# Fitting a nanobody to a helix-turn-helix protein

The starting design is a nanobody modelled against a helix-turn-helix domain-containing protein from Bacillota.

Target: MSYFGTIYADTELPSRAKAVYMYLRDRSDAEGKCWPGIKTIASDMKLSRSTVKRALHDLEQHGYLKKASRHRPNGSSTSNLYTVK

Starting design: QVQLQESGGGLVQPGGSLRLSCAASGRFSSTADMSWFRQAPGKEREFVAVAMWIAGMTFYADSVQGRFTVSRDDAKNTVYLQMNSLKPEDTAVYYCAILEDTSPHSSVRYWGQGTQVTVSA

In silico complex, binder last:
């Protein structure tokens, strides 16, 4: 089964979660890592920020991605690091 | 229930083109994705292309990228697959599928019956 075929076989995820996954995979490096901000994802996909957050949560809960916090040198938060699985 | 009917398959020479159609009938959400899968003899069914509801996004398997184009006509509840530059390895039964969300956290998929595409000299 192809990479996209695997997620499309999963009936535990709604279409919007699958869409966010494909968005992240498309922007991931060779190690599956990317770090777009919530605002950027929402704007690019024409979804609300709350919808994007919910989709990311679903993906993390089902093992399709891992999330890690990132901070600037001054300690302020920046976008999360996502590892797409 | 949703019912899907593929059409447009057939025999074509390498380098040729075919256009598949899949009409959906029955009750389903306007926020459903429409997609194509294929299964060659002796192989597992594989993803080919999807026309997502969200943002009009489309995605393709690497093996068909640049040669196949998926599109949808929501007024007719129909998804299309334009297949160009066909190769013998594209020979398969092609299935359309609809993915419909059933809750904020779950979905259901409906499958068509399949249409045969054969690419042979």
């Amino acid at each position: 089964m192809s990479y996209f075929g695997t997620i499309y076989a999963d009936t535990e995820l709604p279409s919007r979660a699958k869409a966010v996954y494909m968005y992240l995979r498309d922007r991931s490096d060779a190690e599956g890592k990317c770090w777009p901000g919530i605002k950027t994802i929402a704007s690019d996909m024409k979804l609300s920020r709350s919808t994007v957050k919910r989709a990311l949560h679903d993906l993390e809960q089902h093992g399709y991605l891992k999330k890690a916090s990132r901070h600037r040198p001054n300690g302020s938060s920046t976008s999360n690091l996502y590892t797409v699985k | 229930q949703v019912q899907l009917q593929e059409s447009g398959g057939g025999l074509v020479q390498p380098g040729g083109s075919l256009r598949l159609s899949c009409a959906a009938s029955g009750r389903f959400s306007s926020t459903a994705d429409m997609s194509w899968f294929r299964q060659a003899p002796g192989k597992e069914r594989e993803f080919v292309a999807v026309a997502m509801w969200i943002a009009g996004m489309t995605f393709y398997a690497d093996s068909v990228q640049g040669r196949f184009t998926v599109s949808r006509d929501d007024a007719k509840n129909t998804v299309y697959l334009q297949m160009n530059s066909l190769k013998p390895e594209d020979t398969a039964v092609y299935y359309c599928a609809i993915l419909e969300d059933t809750s904020p956290h779950s979905s259901v998929r409906y499958w068509g019956q399949g249409t045969q595409v054969t690419v042979s000299a």

Numbering runs sequentially along each chain, without an antibody scheme. The binder's framework and CDR2 lie against the target's helices, touching Phe4, Tyr8, Ala19, Met22 and Met45, while CDR3 reaches the stretch from target Thr11 to Lys18. All structures and outcomes here are computed, and experiments might disagree.

Each mutant is made from, and compared with, the best design so far, called the working design.

## Aspartate in place of Arg109

Problem. Arg109 in CDR3 rests on target Tyr8 and hydrogen-bonds to its backbone, but lies near the like-charged target Lys18. What affinity change is expected with aspartate?

Solution. A decrease is predicted, and the mutant cannot be placed reliably. Aspartate removes the repulsion but is probably too short and polar to cover Tyr8.

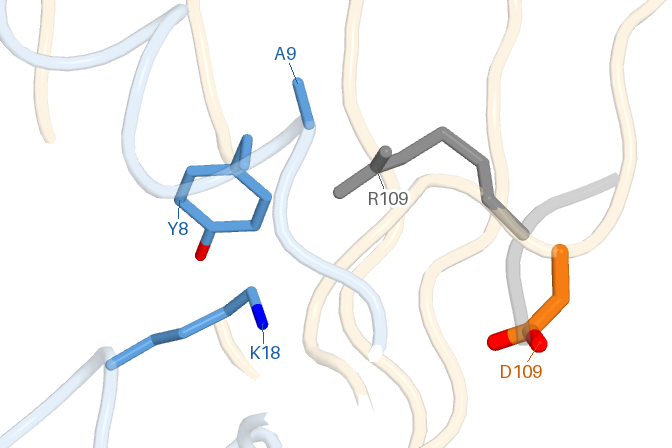
Aspartate in place of Arg109, overlaid on the earlier pose near target Tyr8 and Lys18, with the old side chain gray, the new orange and the target blue. Dashes in these pictures mark polar contacts in a single prediction; the text follows the consensus of the predictions, so the two can differ.

## Leucine in place of Ile54, methionine in place of Asp101

Problem. Ile54 in CDR2 touches target Arg16, Ala19, Met45 and Leu47. Asp101 in CDR3 hydrogen-bonds to target Ser15's backbone and forms a salt bridge with Arg16. Is this pair favourable for binding?

Solution. Unfavourable, by prediction, with no dependable pose. Methionine cannot reproduce those polar bonds, though either mutation could be responsible.

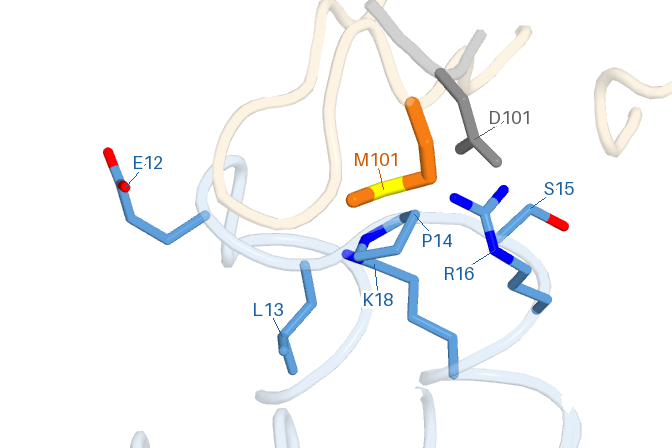
Methionine in place of Asp101, overlaid on the earlier pose beside target Pro14, Ser15 and Arg16.

## Tyrosine in place of Ser106

Problem. Ser106 in CDR3 grazes target Thr11, Glu12 and Pro14. With tyrosine here, how well does the nanobody bind?

Solution. Probably less well, the model says, and its placement is uncertain. A large ring may not suit this part of the loop.

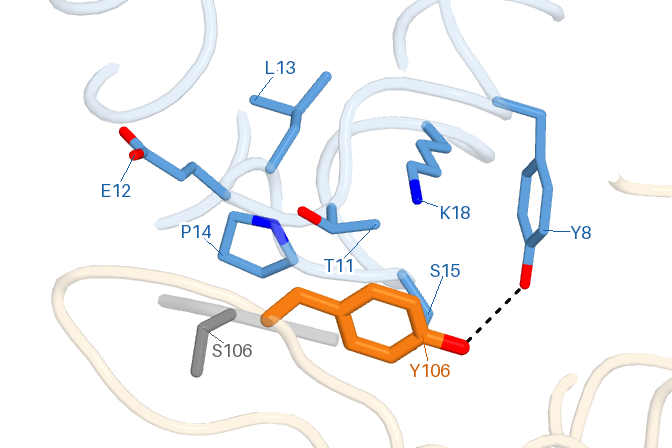
Tyrosine in place of Ser106, near target Thr11, Glu12 and Pro14.

## Isoleucine in place of Arg109

Problem. Suppose Arg109, between target Tyr8 and Lys18, becomes isoleucine. Is binding predicted to drop?

Solution. No, it is predicted to rise, and this becomes the working design. Ile109 still packs against Tyr8. Binder Ser107 gains a hydrogen bond to Lys18, although binder Asp101 loses its salt bridge. Unlike aspartate, isoleucine removes the repulsion while keeping a nonpolar surface for the ring, which likely explains the difference.

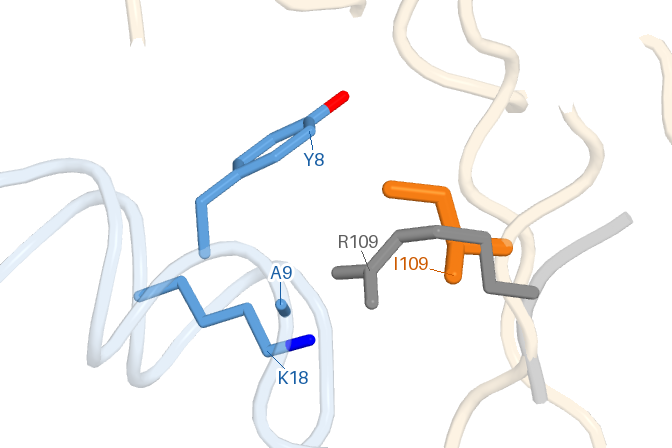
Isoleucine in place of Arg109, beside target Tyr8, Ala9 and Lys18.

## Leucine in place of Asp101

Problem. Asp101 now leans on target Pro14 and hydrogen-bonds to target Ser15's backbone. What should leucine do to affinity?

Solution. A large decrease is predicted, with no trustworthy pose. Leucine has a similar shape but accepts no hydrogen bond, suggesting that this bond anchors CDR3.

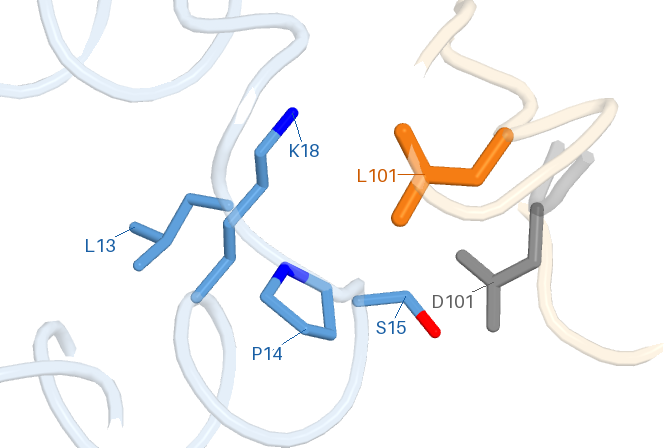
Leucine in place of Asp101, by target Pro14 and Ser15.

## Tyrosine in place of Ser35 and His105

Problem. Ser35 in CDR1 touches and hydrogen-bonds to target Tyr8. His105 in CDR3 skims target Thr11 through Pro14. Are two tyrosines favourable or unfavourable?

Solution. Unfavourable, in the model. Tyr105 remains peripheral. Tyr35 touches Tyr8 without the hydrogen bond, and binder Val50 and Leu99 lose contact with that ring. Crowding is plausible, but neither mutation is tested alone.

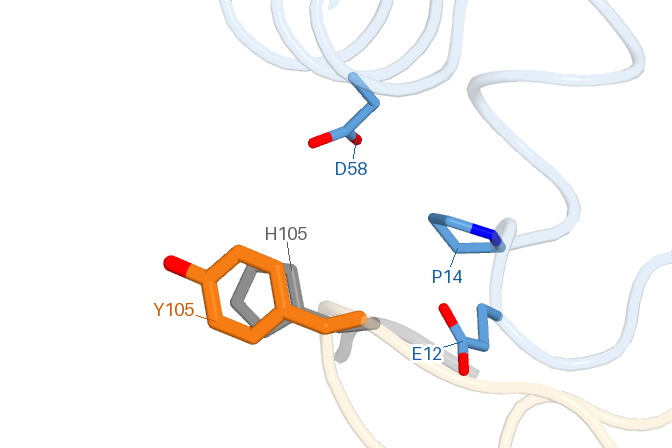
Tyrosine in place of His105, near target Glu12, Pro14 and Asp58.

## Tyrosine in place of Asp101

Problem. Consider Asp101 again, against target Pro14 and Ser15. How well does the tyrosine mutant bind?

Solution. Less well, according to the prediction, and its pose is unresolved. Tyrosine can hydrogen-bond, but its hydroxyl probably lies too far out to stand in for the short carboxylate.

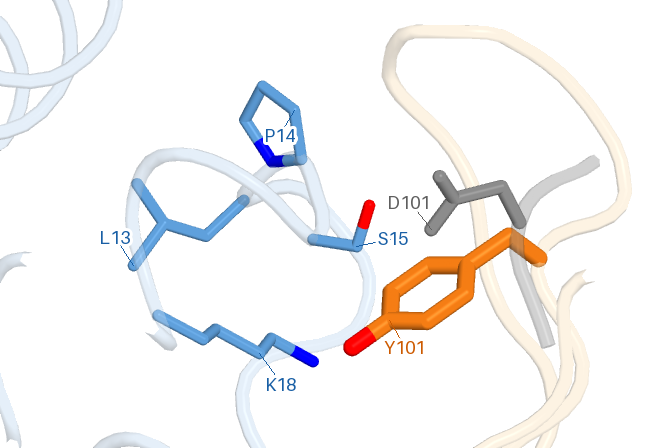
Tyrosine in place of Asp101, by target Pro14 and Ser15.

## Glycine in place of Ser106

Problem. Ser106 only brushes target Thr11, Leu13 and Pro14. If it becomes glycine, is binding predicted to drop?

Solution. Yes, a drop is predicted. The contacts hardly change and do not explain it. Since tyrosine also loses, serine may support a loop shape that tolerates neither bulk nor extra flexibility.

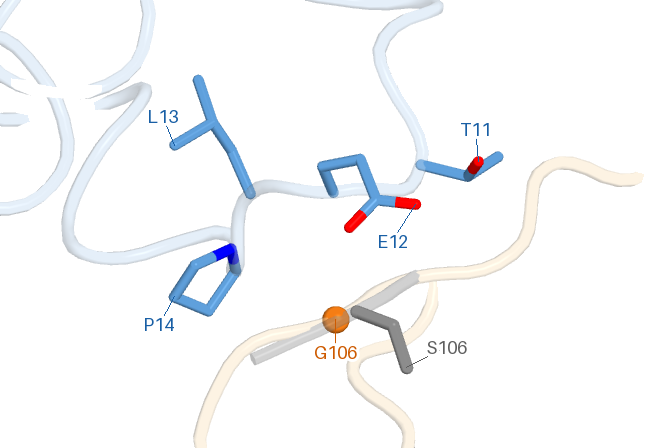
Glycine in place of Ser106, alongside target Thr11 through Pro14.

## Leucine in place of Met52 and Ile54

Problem. In CDR2, Met52 now contacts target Ala19, and Ile54 contacts target Arg16 and Leu47. What affinity change is expected from two leucines?

Solution. An increase is predicted, and both enter the working design. Yet Leu52 scarcely reaches Ala19, and Leu54 keeps only Leu47. Target Ser15 gains a hydrogen bond from binder Asp101 and loses one from binder Asp33. These contacts offer no clear explanation, and the credit cannot be divided.

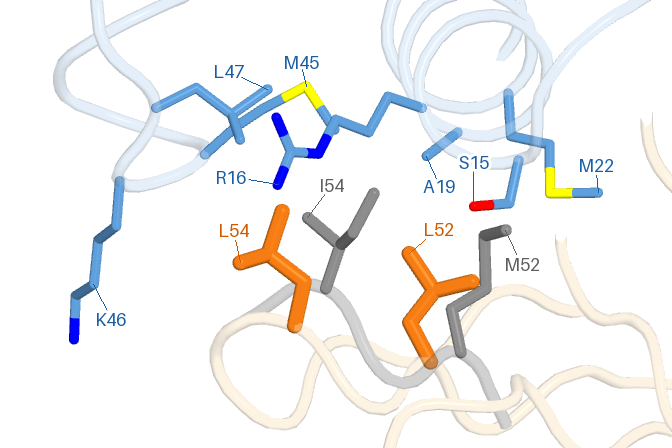
Leucine in place of Met52 and Ile54, facing target Arg16, Ala19 and Leu47.

## Phenylalanine in place of Leu52

Problem. Leu52 makes only glancing contact with target Ala19. Is phenylalanine favourable or unfavourable here?

Solution. Strongly favourable, by prediction, and it joins the working design. Phe52 packs against target Tyr8, Lys18, Ala19 and Met22. Binder Asp33 regains its bond to Ser15 as Asp101 gives up its newer one, and framework Glu44 bonds to target Met1's backbone. The broad ring probably fills a hollow that leucine leaves partly empty.

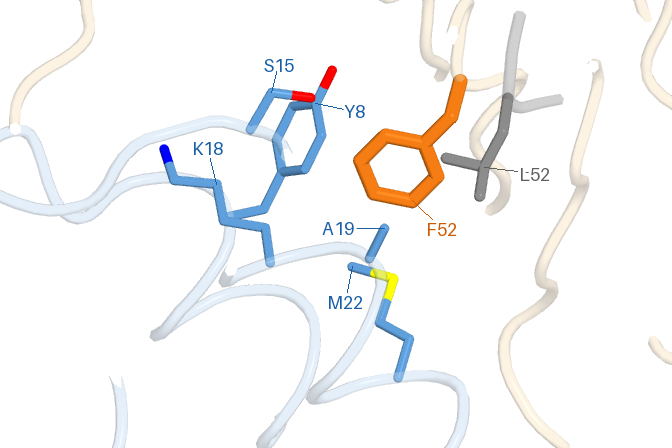
Phenylalanine in place of Leu52, among target Tyr8, Lys18, Ala19 and Met22.

## Serine in place of His105, threonine in place of Ser107

Problem. His105 lightly touches the target's loop around Glu12. Ser107 in CDR3 hydrogen-bonds to target Lys18 and the backbones of Thr11 and Leu13. After both mutations, how well does the nanobody bind?

Solution. Probably about as well, in the model, so the working design stays. Ser105 bonds to Leu13 through its backbone. Thr107 adds a bond to target Asp10's backbone but now merely packs against Lys18. Gains and losses may cancel.

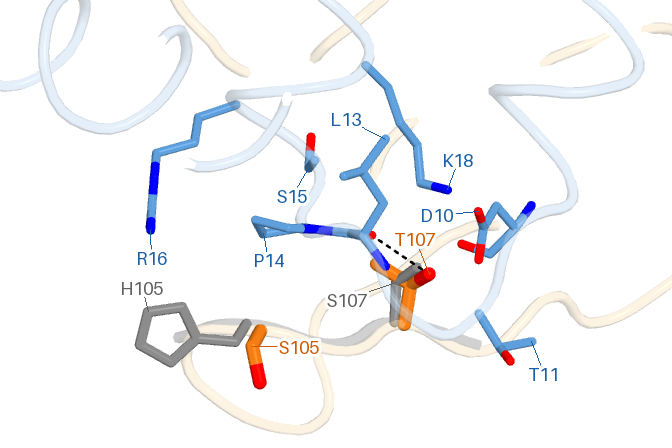
Serine in place of His105 and threonine in place of Ser107, near target Asp10, Thr11, Leu13 and Lys18.

## Methionine in place of Phe59

Problem. Phe59 in CDR2 lies against target Met22 and Tyr23. With methionine, is binding predicted to drop?

Solution. Yes, steeply, in the prediction. Met59 touches the same residues, but binder Phe52 loses target Tyr8 and Lys18. The rigid ring at 59 may help keep its neighbour seated.

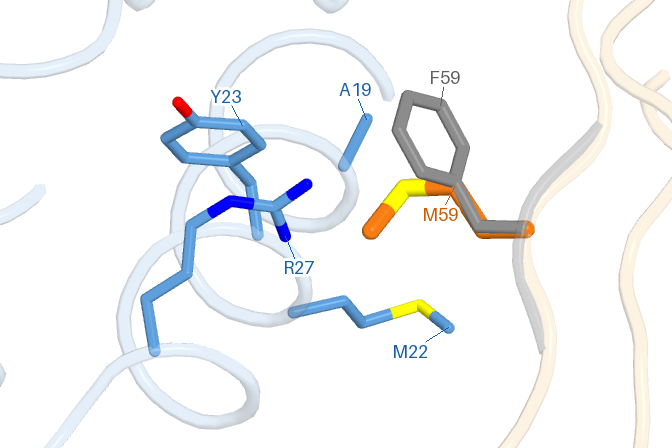
Methionine in place of Phe59, near target Met22 and Tyr23, with the old binder overlaid on the new pose.

## Valine in place of Ala32

Problem. Ala32 in CDR1 has no consistent target contact. What affinity change is expected with valine?

Solution. None to speak of is predicted, and alanine stays. Valine makes no lasting contact either, so its extra bulk probably goes unused.

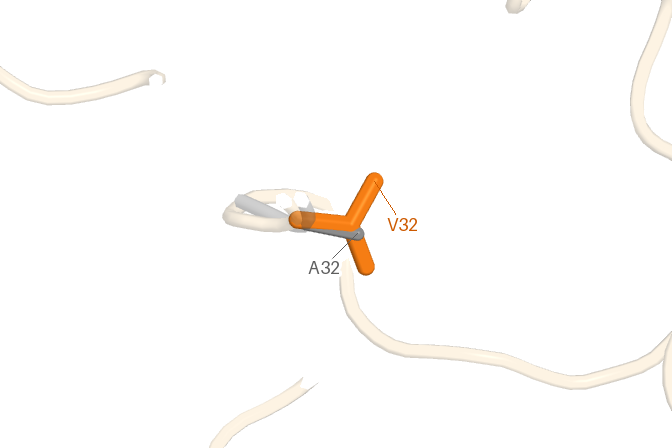
Valine in place of Ala32, with no target residue close enough to draw.

## Isoleucine in place of Val50, threonine in place of Ser107

Problem. Val50 in CDR2 contacts target Tyr8 and Met22, while Ser107 bonds to target Thr11, Leu13 and Lys18. Is enlarging both favourable?

Solution. It is predicted to be very unfavourable. Ile50 keeps valine's partners, but binder Ser35 loses Tyr8, and Thr107 lacks the Leu13 bond. Crowding around Tyr8 is a reasonable suspicion, though the mutations are not separated.

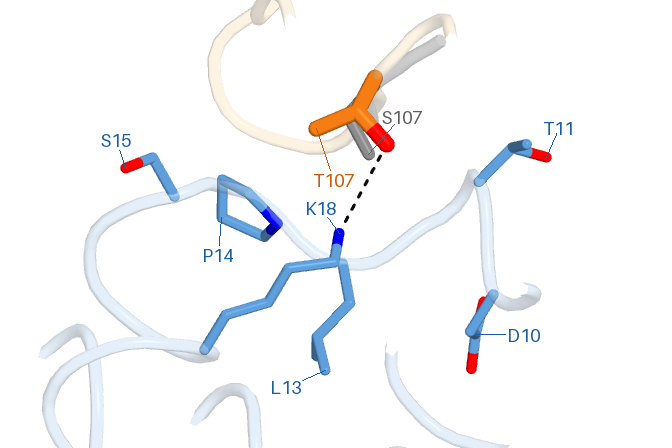
Threonine in place of Ser107, beside target Thr11, Pro14 and Lys18.

## Glycine in place of Ala55, threonine in place of Ser107

Problem. Ala55 in CDR2 rests on target Lys46, and Ser107 holds its bonds to target Thr11, Leu13 and Lys18. How well does this double mutant bind?

Solution. Much less well, by prediction. Gly55 only skims Lys46. Thr107 bonds to target Asp10 and Thr11, but no longer to Leu13 or Lys18. A looser CDR2, the altered bonds or both could be responsible.

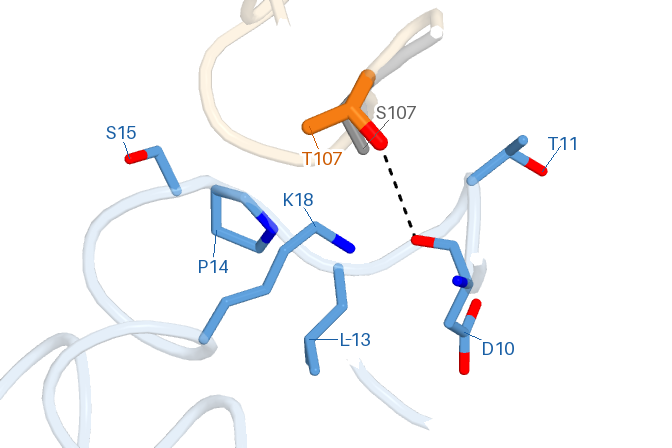
Threonine in place of Ser107, near target Asp10, Thr11, Pro14 and Lys18.

## Phenylalanine in place of Ala55, arginine in place of Phe59

Problem. Ala55 touches target Lys46, and Phe59 covers target Met22 and Tyr23. With both replaced, is binding predicted to drop?

Solution. Yes, a large drop is predicted. Phe55 adds contact with target Met45, and Arg59 forms a salt bridge with target Asp26. However, Arg59 leaves Tyr23 and binder Ser35 leaves target Tyr8. Losing the ring at 59 may outweigh the gains, though Phe55 could contribute.

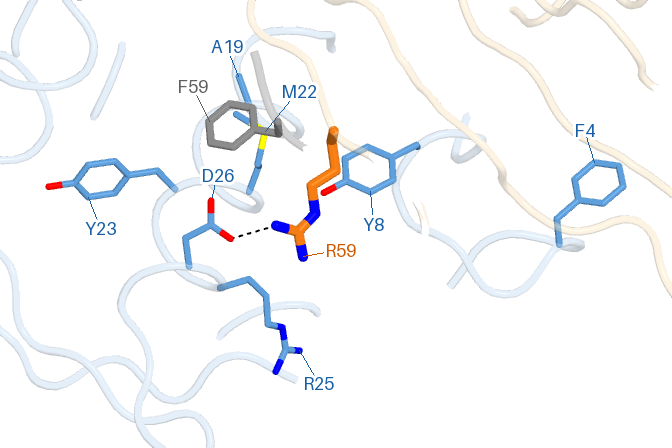
Arginine in place of Phe59, near target Tyr8, Met22 and Asp26.

## Leucine in place of Phe59

Problem. Return to Phe59, on target Met22 and Tyr23. What should leucine do to affinity?

Solution. The model expects a large decrease and finds no convincing pose. Together with methionine, this suggests that hydrophobicity is not enough and the flat ring matters.

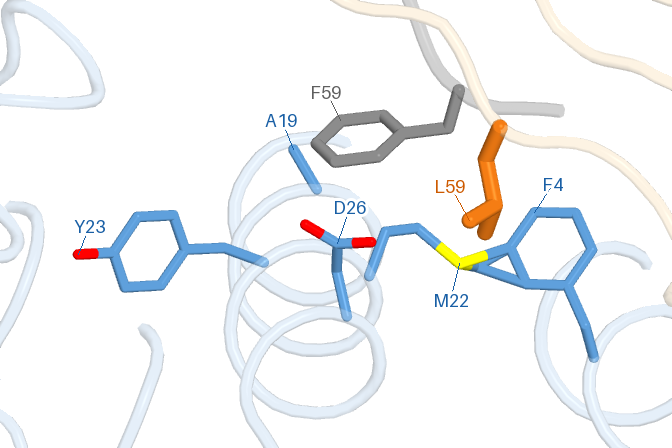
Leucine in place of Phe59, by target Met22 and Tyr23.

## Glutamate in place of Leu99, threonine in place of His105

Problem. Leu99 in CDR3 contacts target Tyr8, Ser15 and Lys18, while His105 sits at the interface's edge. Is this pair favourable or unfavourable?

Solution. Strongly unfavourable, by prediction. Glu99 forms a salt bridge with Lys18, but both it and binder Ser35 lose Tyr8. Thr105 stays peripheral. A charge in this largely nonpolar cluster is the likelier cause, though it is not tested alone.

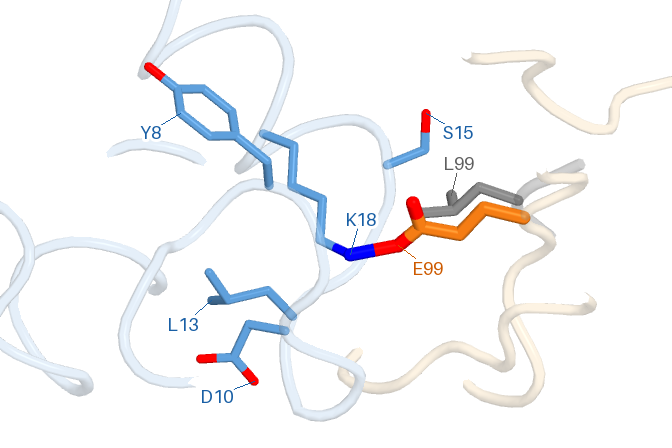
Glutamate in place of Leu99, near target Tyr8, Ser15 and Lys18.

## What this target wants

The best design carries phenylalanine in place of Met52, leucine in place of Ile54 and isoleucine in place of Arg109. It is predicted to bind far better than the start, with a confidently modelled interface.

Best design: QVQLQESGGGLVQPGGSLRLSCAASGRFSSTADMSWFRQAPGKEREFVAVAFWLAGMTFYADSVQGRFTVSRDDAKNTVYLQMNSLKPEDTAVYYCAILEDTSPHSSVIYWGQGTQVTVSA

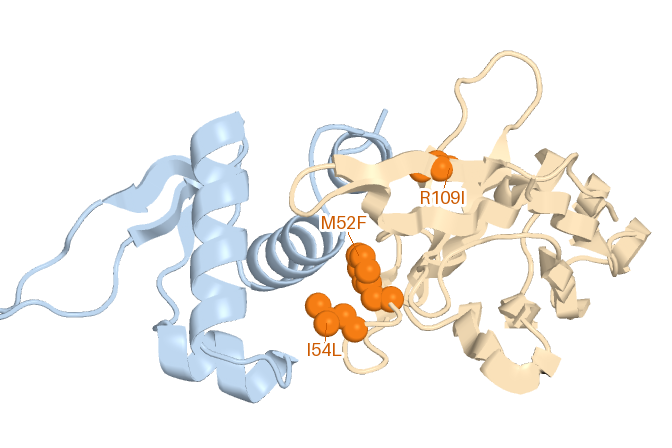
The whole complex, with the target pale blue, the binder pale orange and side chains that differ from the start as orange spheres.

The predictions favour a close, mostly nonpolar fit around target Tyr8 and Met22. The clearest preferences are aromatic rings at binder positions 52 and 59 and an uncharged, hydrophobic side chain at 109. Binder Phe37, Phe47, Val50 and Leu99 complete this surface, while Leu54 and Ala55 meet the target's loop at Lys46 and Leu47.

They also favour keeping small polar binder residues: Asp33 and Asp101 for target Ser15, Ser35 for Tyr8, Ser107 for the Thr11 loop and Lys18, and Ser106, perhaps for loop shape.

They discourage replacing Asp101 or Phe59 and putting a charge at 109. Less certainly, since the evidence comes from double mutants, they discourage added bulk at 35 or 50 and trading nonpolar packing for a salt bridge.